# Nanobody substitutions against a phage tail protein

The target, a phage tail protein from Actinomycetes: MAIKHRKNKVITFALDTTNEFACQISQWELSNNTDDPEKIYSYCPDGEDFEEVDPAWSLTLTFYSDWTEDGISDYLMLHDGENVTFQLDNHPDIVGEHVRWAGTLRLKAPSIGGEVRETETQEAEFQIIGKPVYSRPVPSEG

The starting nanobody, numbered sequentially along its chain: EVQLVESGGGLVQAGGSLRLSCVASGIILSKLQSAWYRQPPGNERDWVATIVNERIYYADSVKGRFTVSRDNAKNTLYLQMNSLEPEDTATYYCWDASYGIWGQGTLVTVSS

Predicted structure:
Amino acid sequence: MAIKHRKNKVITFALDTTNEFACQISQWELSNNTDDPEKIYSYCPDGEDFEEVDPAWSLTLTFYSDWTEDGISDYLMLHDGENVTFQLDNHPDIVGEHVRWAGTLRLKAPSIGGEVRETETQEAEFQIIGKPVYSRPVPSEG
Amino acid sequence: EVQLVESGGGLVQAGGSLRLSCVASGIILSKLQSAWYRQPPGNERDWVATIVNERIYYADSVKGRFTVSRDNAKNTLYLQMNSLEPEDTATYYCWDASYGIWGQGTLVTVSS
């Protein structure tokens, strides 16, 4: 069997439902930073388990700056600290490979600045409430 | 078709309580991430609470006053709102992460 592989070329990405920014995004990373659980013990004969650990997920974006009104840079500066919905659709153009991550994240103003004569880019990392929901977007057919 | 329908809004005095319902059809809420958001008049939509499986997360402004629960048999998400304040006045929306859909909203007005 051949190795299945894709270049990560087509996404859609929306914040607060209607603010779509995929065309500005050059990189994204959805990271699971949840700590590994430690073992816990009790005085019962089978008293061994793992501690519960709070989920810690983040979404990091690298994007080309857009400081026009409602551009991604302007939007993130104006809404710093707000909790909004996010939805990232990966491979929405490929039958059987369209997957989605969605949830609520806390917006954070992007890094600001850059070097002369380089393409202006910014990076922002958003903390996710709980964990992202992974799904395959299909019509509800039971 | 997939739908979320909120109900239970109305006029209440400060310090009062309301219970909002979000009934889902065409999807099963029990294993999905669902959330409550609210939009105060003339303002942007604010996050209120999220339920992920068995964990529930609340905005700081509602912690201790609002409680989320789910009735899987009725496919319904609830928001119990206690100790209401005039700043809680808003249209309340239910949202489902898996389908990316919103309900139509239910208006809550808290008078001083």

Nothing here has been tested at the bench, so every structure and every effect on binding is a computed prediction.

1. Does binding survive glutamate in place of the nanobody's Leu32? Yes, it is predicted to be about the same. Neither side chain at this CDR1 position makes steady contact with the target, which may be why trading a hydrophobic group for a charge matters so little. The starting design remains the parent, the best so far and the base for the next step.

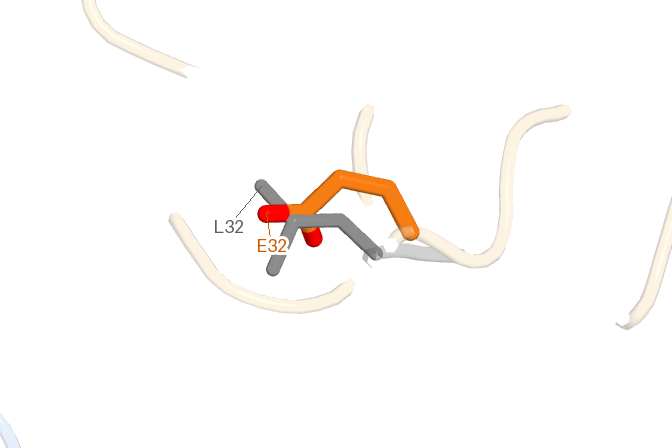
Glutamate in place of Leu32, with the old side chain gray and the new one orange; target residues, blue in these close-ups, are too distant to appear here. Here and below, any dashes link polar atoms that lie close in one sampled model; the text goes by what most predictions agree on, which may be fewer bonds.

2. How does predicted affinity change with tyrosine in place of Gly26, in CDR1? It holds steady. Glycine has no lasting contact with the target, and the much larger tyrosine finds none either. An aromatic ring seems to add little without a surface to rest against, and the parent stays.

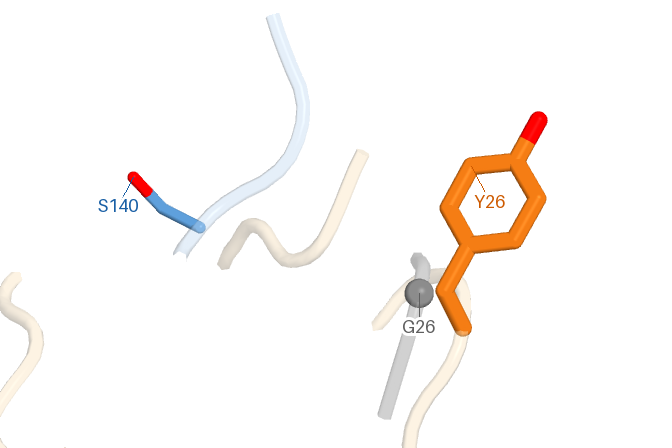
Tyrosine in place of Gly26, shown with the target's Ser140.

3. Will the target be bound less tightly with asparagine in place of Gln33 in CDR1 and arginine in place of Thr50 in CDR2? Yes, far less tightly by prediction, and the pair is dropped. In the parent, Gln33 hydrogen-bonds to the backbone of the target's Lys131 and lies against Val133, while Thr50 grazes the target's Thr104 and Ile129. The variant cannot be placed reliably. Asparagine may be too short to reach that backbone, or arginine too bulky for threonine's space.

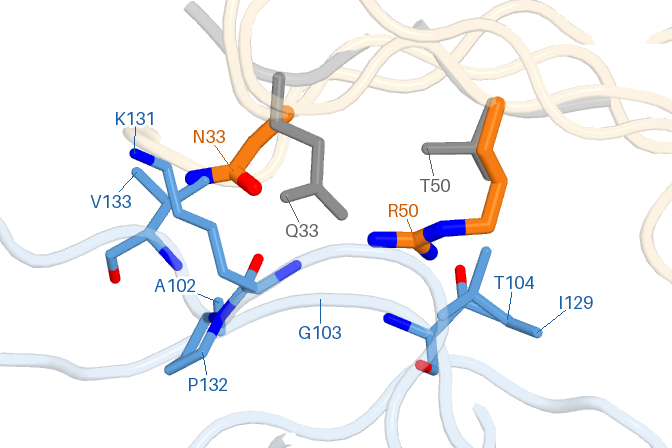
Asparagine in place of Gln33 and arginine in place of Thr50, laid onto the parent's pose near the target's Thr104, Ile129, Lys131 and Val133.

4. Do methionine in place of Trp95 and phenylalanine in place of Ser98, both in CDR3, compromise binding? Yes, predicted binding is severely compromised, so the parent stays. Trp95 covers the target's Thr85 and Gly103, and Ser98 makes a backbone hydrogen bond with the target's Arg100. With both replaced, no trustworthy arrangement emerges. Flexible methionine may be a poor stand-in for a broad, flat ring, though phenylalanine could share the blame.

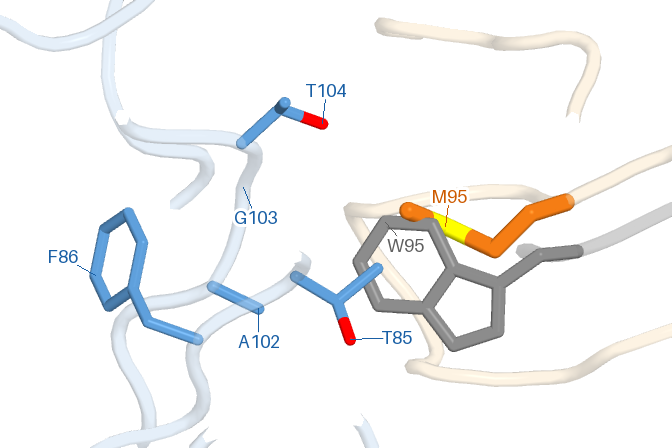
Methionine in place of Trp95, near the target's Thr85, Ala102, Gly103 and Thr104.

5. Does binding hold up with tyrosine in place of Ser98? Yes, and it is predicted to improve. Serine's backbone hydrogen bond to the target's Arg100 gives way to a ring resting against the target's Val133 and Ser135. Tyrosine plausibly suits this mixed patch of strand, since it can cover a hydrophobic side chain while keeping a polar tip. This lone substitution earns the credit, and Tyr98 joins the parent.

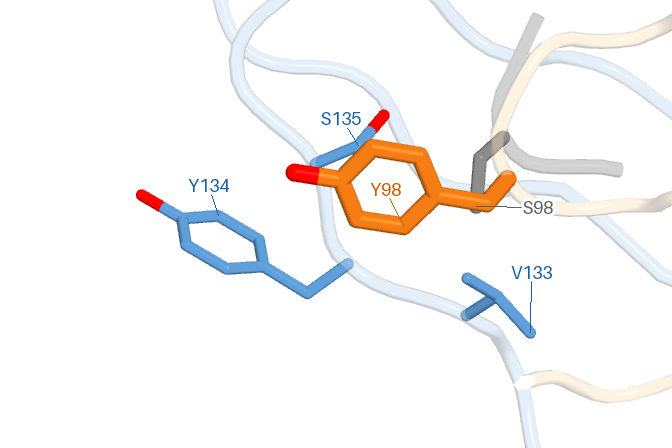
Tyrosine in place of Ser98, beside the target's Val133, Tyr134 and Ser135.

6. What happens to predicted affinity with arginine in place of Tyr57 in CDR2 and phenylalanine in place of Tyr98? It falls sharply, and neither is kept. The parent's Tyr57 lies over the target's Ile129 and Gly130, and Tyr98 over Val133 and Ser135, but the variant's position is too uncertain to read new contacts. Arginine brings charge to a nonpolar patch, while phenylalanine removes a hydroxyl. Either could matter, and phenylalanine has appeared at 98 only alongside another change.

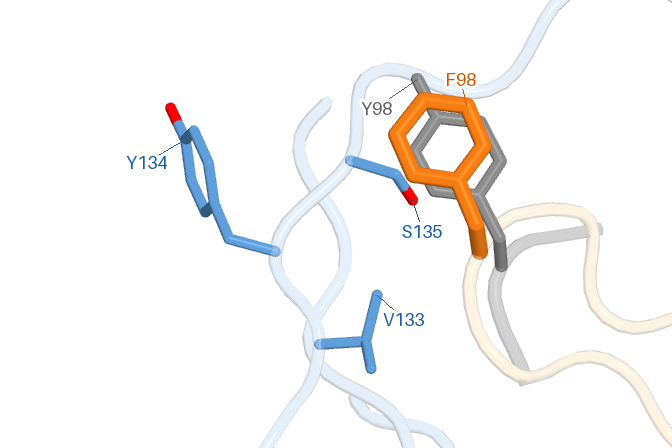
Phenylalanine in place of Tyr98, with the target's Val133, Tyr134 and Ser135.

7. Is the target held less tightly with threonine in place of Tyr57 and leucine in place of CDR3's Tyr99? Yes, the predicted hold is weaker, and the parent stands. Threonine still meets the target's Ile129 but no longer covers Gly130. Leucine, like Tyr99, only brushes the target's Arg100. Hydrogen bonds also vanish between the nanobody's Glu44 and the target's His79, and between the nanobody's Arg55 and the backbone of the target's Val53. Lost coverage at 57 is a plausible cause, though it is not isolated.

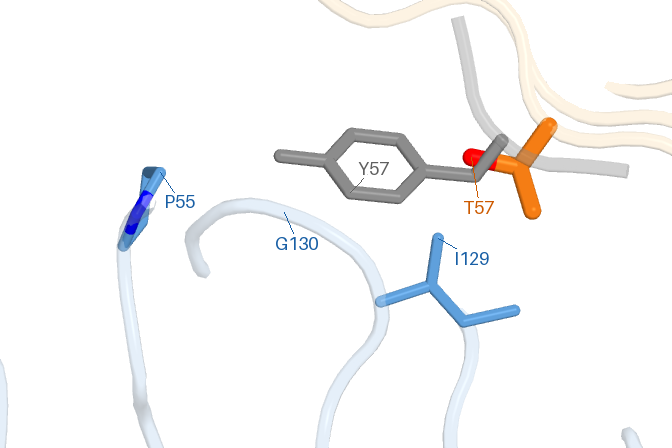
Threonine in place of Tyr57, near the target's Pro55, Ile129 and Gly130.

8. Does binding suffer with glutamate in place of Leu32 and threonine in place of CDR2's Val52? It doesn't; it is predicted to strengthen, and both enter the parent. Glu32 now leans on the target's Val133. Thr52 gives up valine's contact with the target's Lys131, which forms a salt bridge with the nanobody's Glu54. That gain may offset losses elsewhere: Glu44's hydrogen bond to the target's His79, and Arg55's contacts with the target's Val53 and Pro55. Glu32 alone changed little in step 1, hinting at Thr52 or the combination, but the parent differed then.

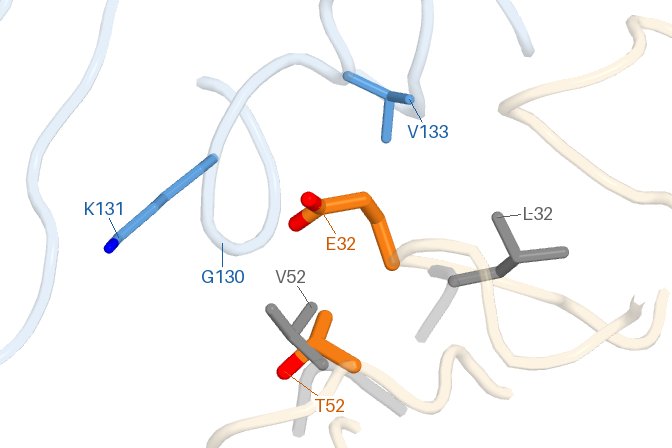
Threonine in place of Val52 and glutamate in place of Leu32, with the target's Gly130, Lys131 and Val133.

9. Does binding come through intact with aspartate in place of CDR2's Glu54 and asparagine in place of Tyr99? Yes, it is predicted to be essentially unchanged, and the parent is retained. The shorter aspartate loses the salt bridge to the target's Lys131, while the nanobody's Arg55 regains its hydrogen bond to the backbone of the target's Val53. Position 99 still only skims the target's Arg100. The salt bridge appears dispensable, perhaps because the regained bond compensates.

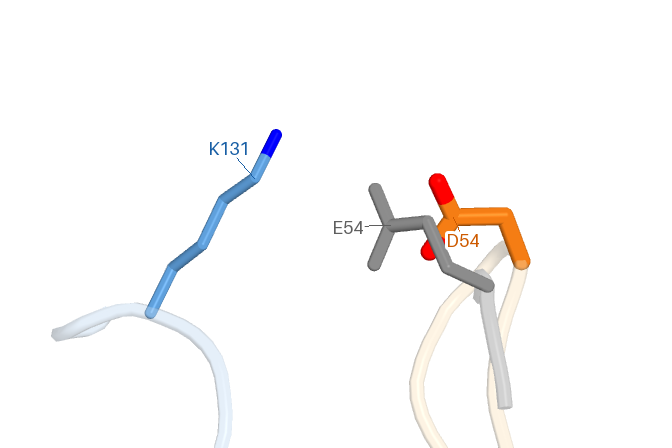
Aspartate in place of Glu54, with the target's Lys131.

10. How does predicted affinity respond to isoleucine in place of Thr50 and tyrosine in place of CDR3's Ala97? It drops steeply, and both are discarded. In the parent, Thr50 sits against the target's Ile129 and Ala97 against Val133, whereas the variant has no dependable placement. Both substitutions enlarge a side chain already touching the target. Crowding is a reasonable guess, especially with a ring replacing a methyl group.

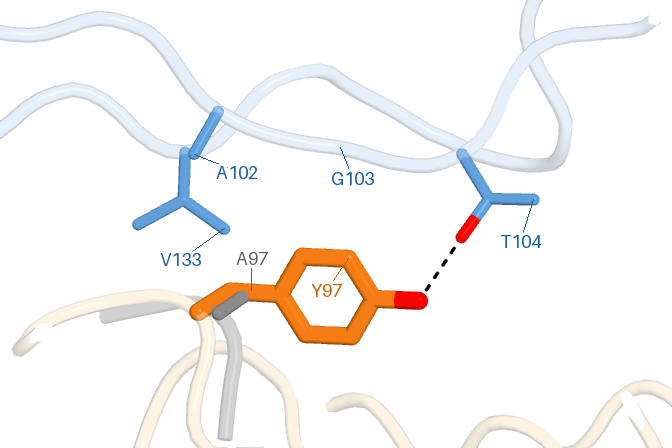
Tyrosine in place of Ala97, near the target's Ala102, Gly103, Thr104 and Val133.

11. Will the grip on the target loosen with lysine in place of CDR2's Arg55 and asparagine in place of CDR3's Gly100? No, it is predicted to be about as tight. Lysine preserves the salt bridge with the target's Asp54, though not arginine's snug fit against it, suggesting that either positive charge serves. Asparagine rests against the target's Gln87 and hydrogen-bonds to it, where glycine hardly reached. With no net gain, the parent stays.

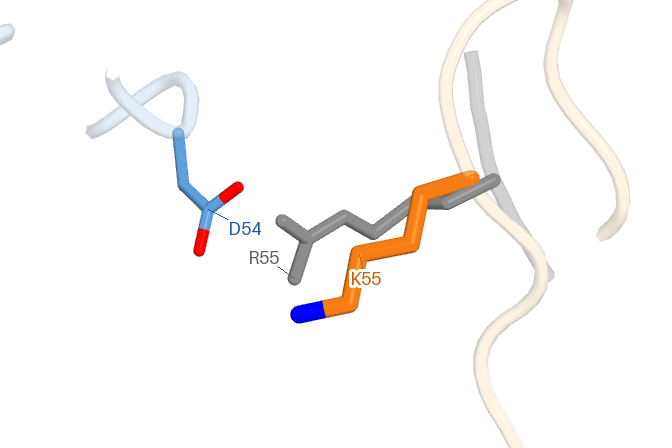
Lysine in place of Arg55, with the target's Asp54.

12. Is binding compromised by serine in place of Ala97 and alanine in place of Gly100? No, predicted binding is intact, though no better, so neither is adopted. Serine keeps alanine's contact with the target's Val133, consistent with a site that accepts small side chains. The new methyl group at 100 settles against the target's Gln87 without evident benefit.

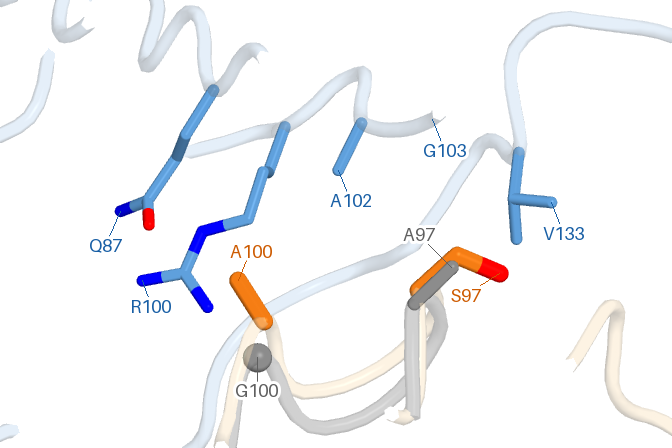
Serine in place of Ala97 and alanine in place of Gly100, near the target's Gln87, Arg100, Ala102 and Val133.

13. Does binding withstand asparagine in place of Thr50 and glutamine in place of Tyr98? No, it is predicted to weaken, leaving the parent unchanged. Asn50 stays against the target's Ile129 and adds a hydrogen bond to Thr104. Gln98 keeps touching the target's Ser135 and gains a backbone hydrogen bond there, but leaves Val133. New hydrogen bonds need not help, since polar groups must shed water to form them. Which substitution costs more is unresolved.

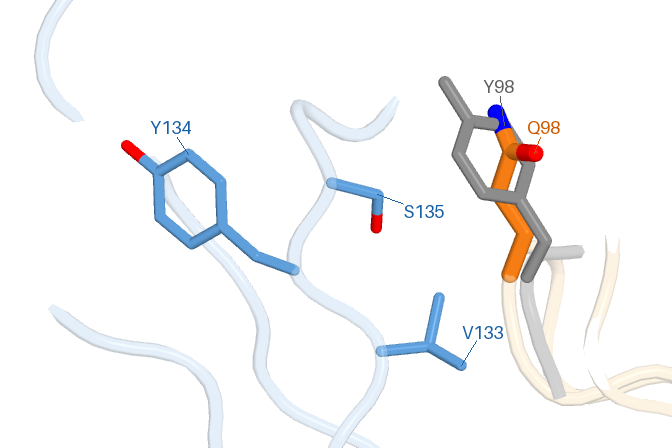
Glutamine in place of Tyr98, beside the target's Val133, Tyr134 and Ser135.

14. Where does predicted affinity go with tyrosine in place of Trp95 and leucine in place of Ala97? It falls a long way, and the pair is rejected. Tyrosine keeps tryptophan's contact with the target's Thr85 but loses Gly103, which leucine now reaches in addition to Val133. Leucine may be a poor replacement for the flat ring over that glycine, or may itself crowd the site.

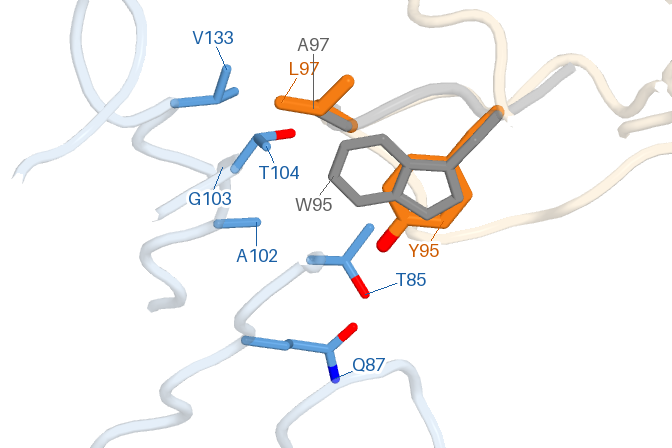
Leucine in place of Ala97 and tyrosine in place of Trp95, with the target's Thr85, Ala102, Gly103 and Val133.

15. Will the target be bound less tightly with aspartate in place of CDR2's Asn53 and threonine in place of Gly100? No, more tightly by prediction, and both pass into the parent. Threonine nestles against the target's Gln87 and hydrogen-bonds to the target's Arg100. Position 53 has no steady contact before or after. Alanine and asparagine also reached Gln87 without a net gain, so the bond to arginine is an attractive explanation, although an indirect contribution from Asp53 cannot be excluded.

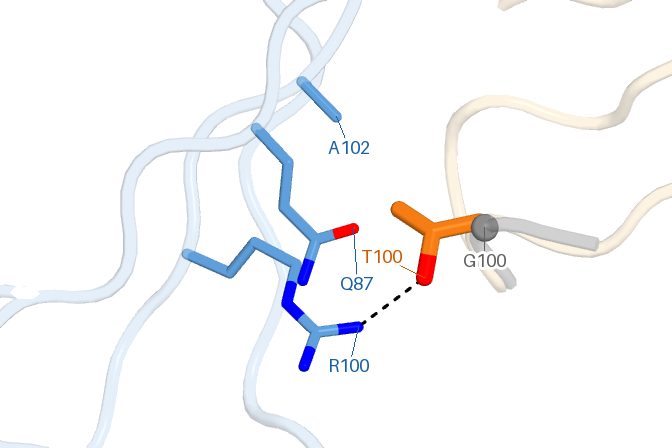
Threonine in place of Gly100, with the target's Gln87, Arg100 and Ala102.

16. Does aspartate in place of Trp95 undermine binding? Yes, predicted binding is badly compromised, and tryptophan stays. In this parent its ring spans the target's Thr85, Ala102 and Gly103, whereas aspartate scarcely reaches Thr85. This single substitution isolates the position's importance. Those small target residues probably offer a shallow surface that a broad ring can cover and a short, charged side chain cannot, which also fits steps 4 and 14.

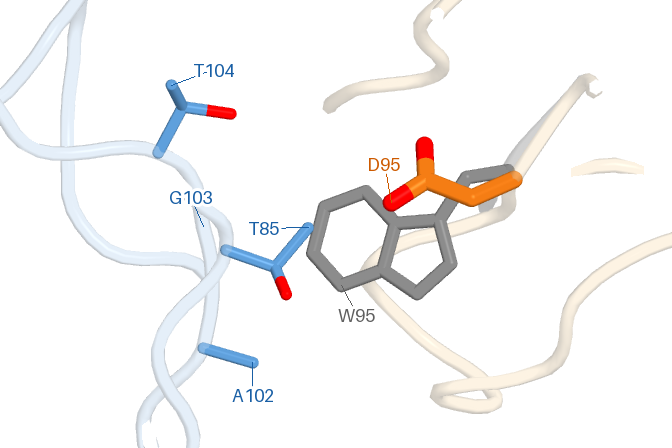
Aspartate in place of Trp95, near the target's Thr85, Ala102, Gly103 and Thr104.

17. Does binding survive serine in place of Tyr98 and asparagine in place of Thr100? No, it is predicted to weaken greatly, so the parent stands. Serine only grazes the target's Arg100, Val133 and Ser135. Asparagine touches and hydrogen-bonds to the target's Gln87 but lacks threonine's bond to Arg100. The nanobody's Glu32 also slips off the target's Val133, and Trp95 off Ala102. The losses extend beyond the substituted sites, suggesting a broader loosening that cannot be assigned to either change.

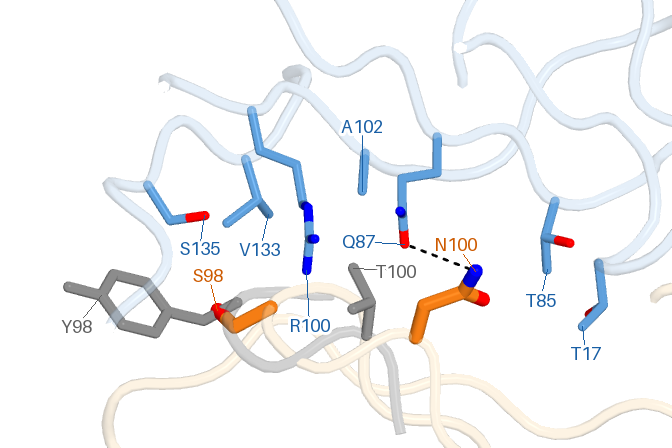
Asparagine in place of Thr100 and serine in place of Tyr98, with the target's Gln87, Arg100, Val133 and Ser135.

18. What becomes of predicted affinity with glutamine in place of Glu32 and threonine in place of Tyr98? It stays about level, and the parent is kept. Gln32 loses contact with the target's Val133, and Thr98 makes only glancing contact with the target's Arg100, Val133 and Ser135. The nanobody's Thr100 gains a hydrogen bond to the target's Gln87, which may compensate, but the contacts do not fully explain the result. Tyrosine at 98 appears replaceable in this setting.

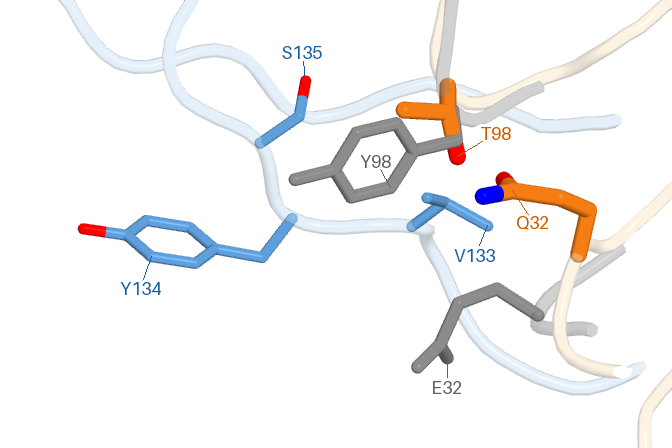
Threonine in place of Tyr98 and glutamine in place of Glu32, with the target's Val133, Tyr134 and Ser135.

The best design overall comes from step 15 and carries Glu32, Thr52, Asp53, Tyr98 and Thr100. It is predicted to bind far better than the starting nanobody, with a confidently modelled interface.

Its sequence: EVQLVESGGGLVQAGGSLRLSCVASGIILSKEQSAWYRQPPGNERDWVATITDERIYYADSVKGRFTVSRDNAKNTLYLQMNSLEPEDTATYYCWDAYYTIWGQGTLVTVSS

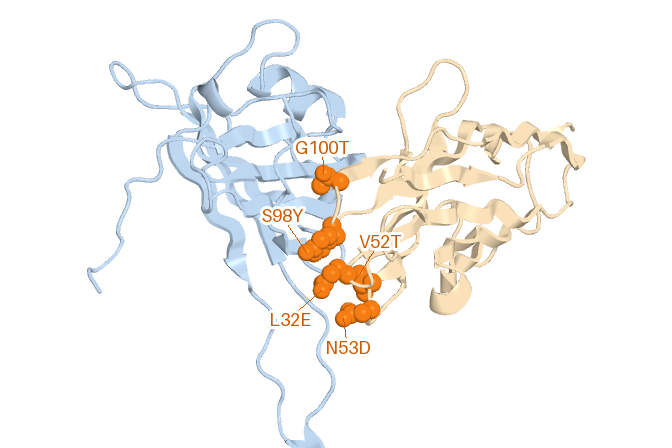
The final complex, with the target pale blue, the nanobody pale orange and the side chains that differ from the start as orange spheres.

For this target, the predictions favor broad aromatic side chains over its small or nonpolar surface residues. The clearest case is the nanobody's Trp95, across the target's Thr85, Ala102 and Gly103. Tyr57, over the target's Ile129 and Gly130, also looks worth keeping, though it was only changed in pairs. The framework contributes too: Tyr37 meets the target's Val84, Thr85 and Thr104, Trp47 its Asn83, Thr104 and Ile129, and Trp102 its Thr17 and Thr85. These were never varied, so their importance is inferred from contacts alone.

Around that core, the predictions favor a nanobody with glutamine at 33 to reach the backbone of the target's Lys131, threonine at 50 against Ile129, and alanine or serine at 97 against Val133. Tyrosine at 98 helps beside Val133 and Ser135, although threonine is tolerated alongside Gln32. Threonine at 100 suits the target's Gln87 and Arg100, and a positive charge at 55 pairs with the target's Asp54. Thr52 and Asp53 arrive with predicted gains but have no steady contacts to explain them.

The predictions argue against shrinking Trp95 or Tyr57 and against enlarging positions 50 or 97, with the caution that most of that evidence comes from paired substitutions. They also give no reason to add a hydrogen bond or salt bridge for its own sake, since several come and go with no matching change in computed affinity.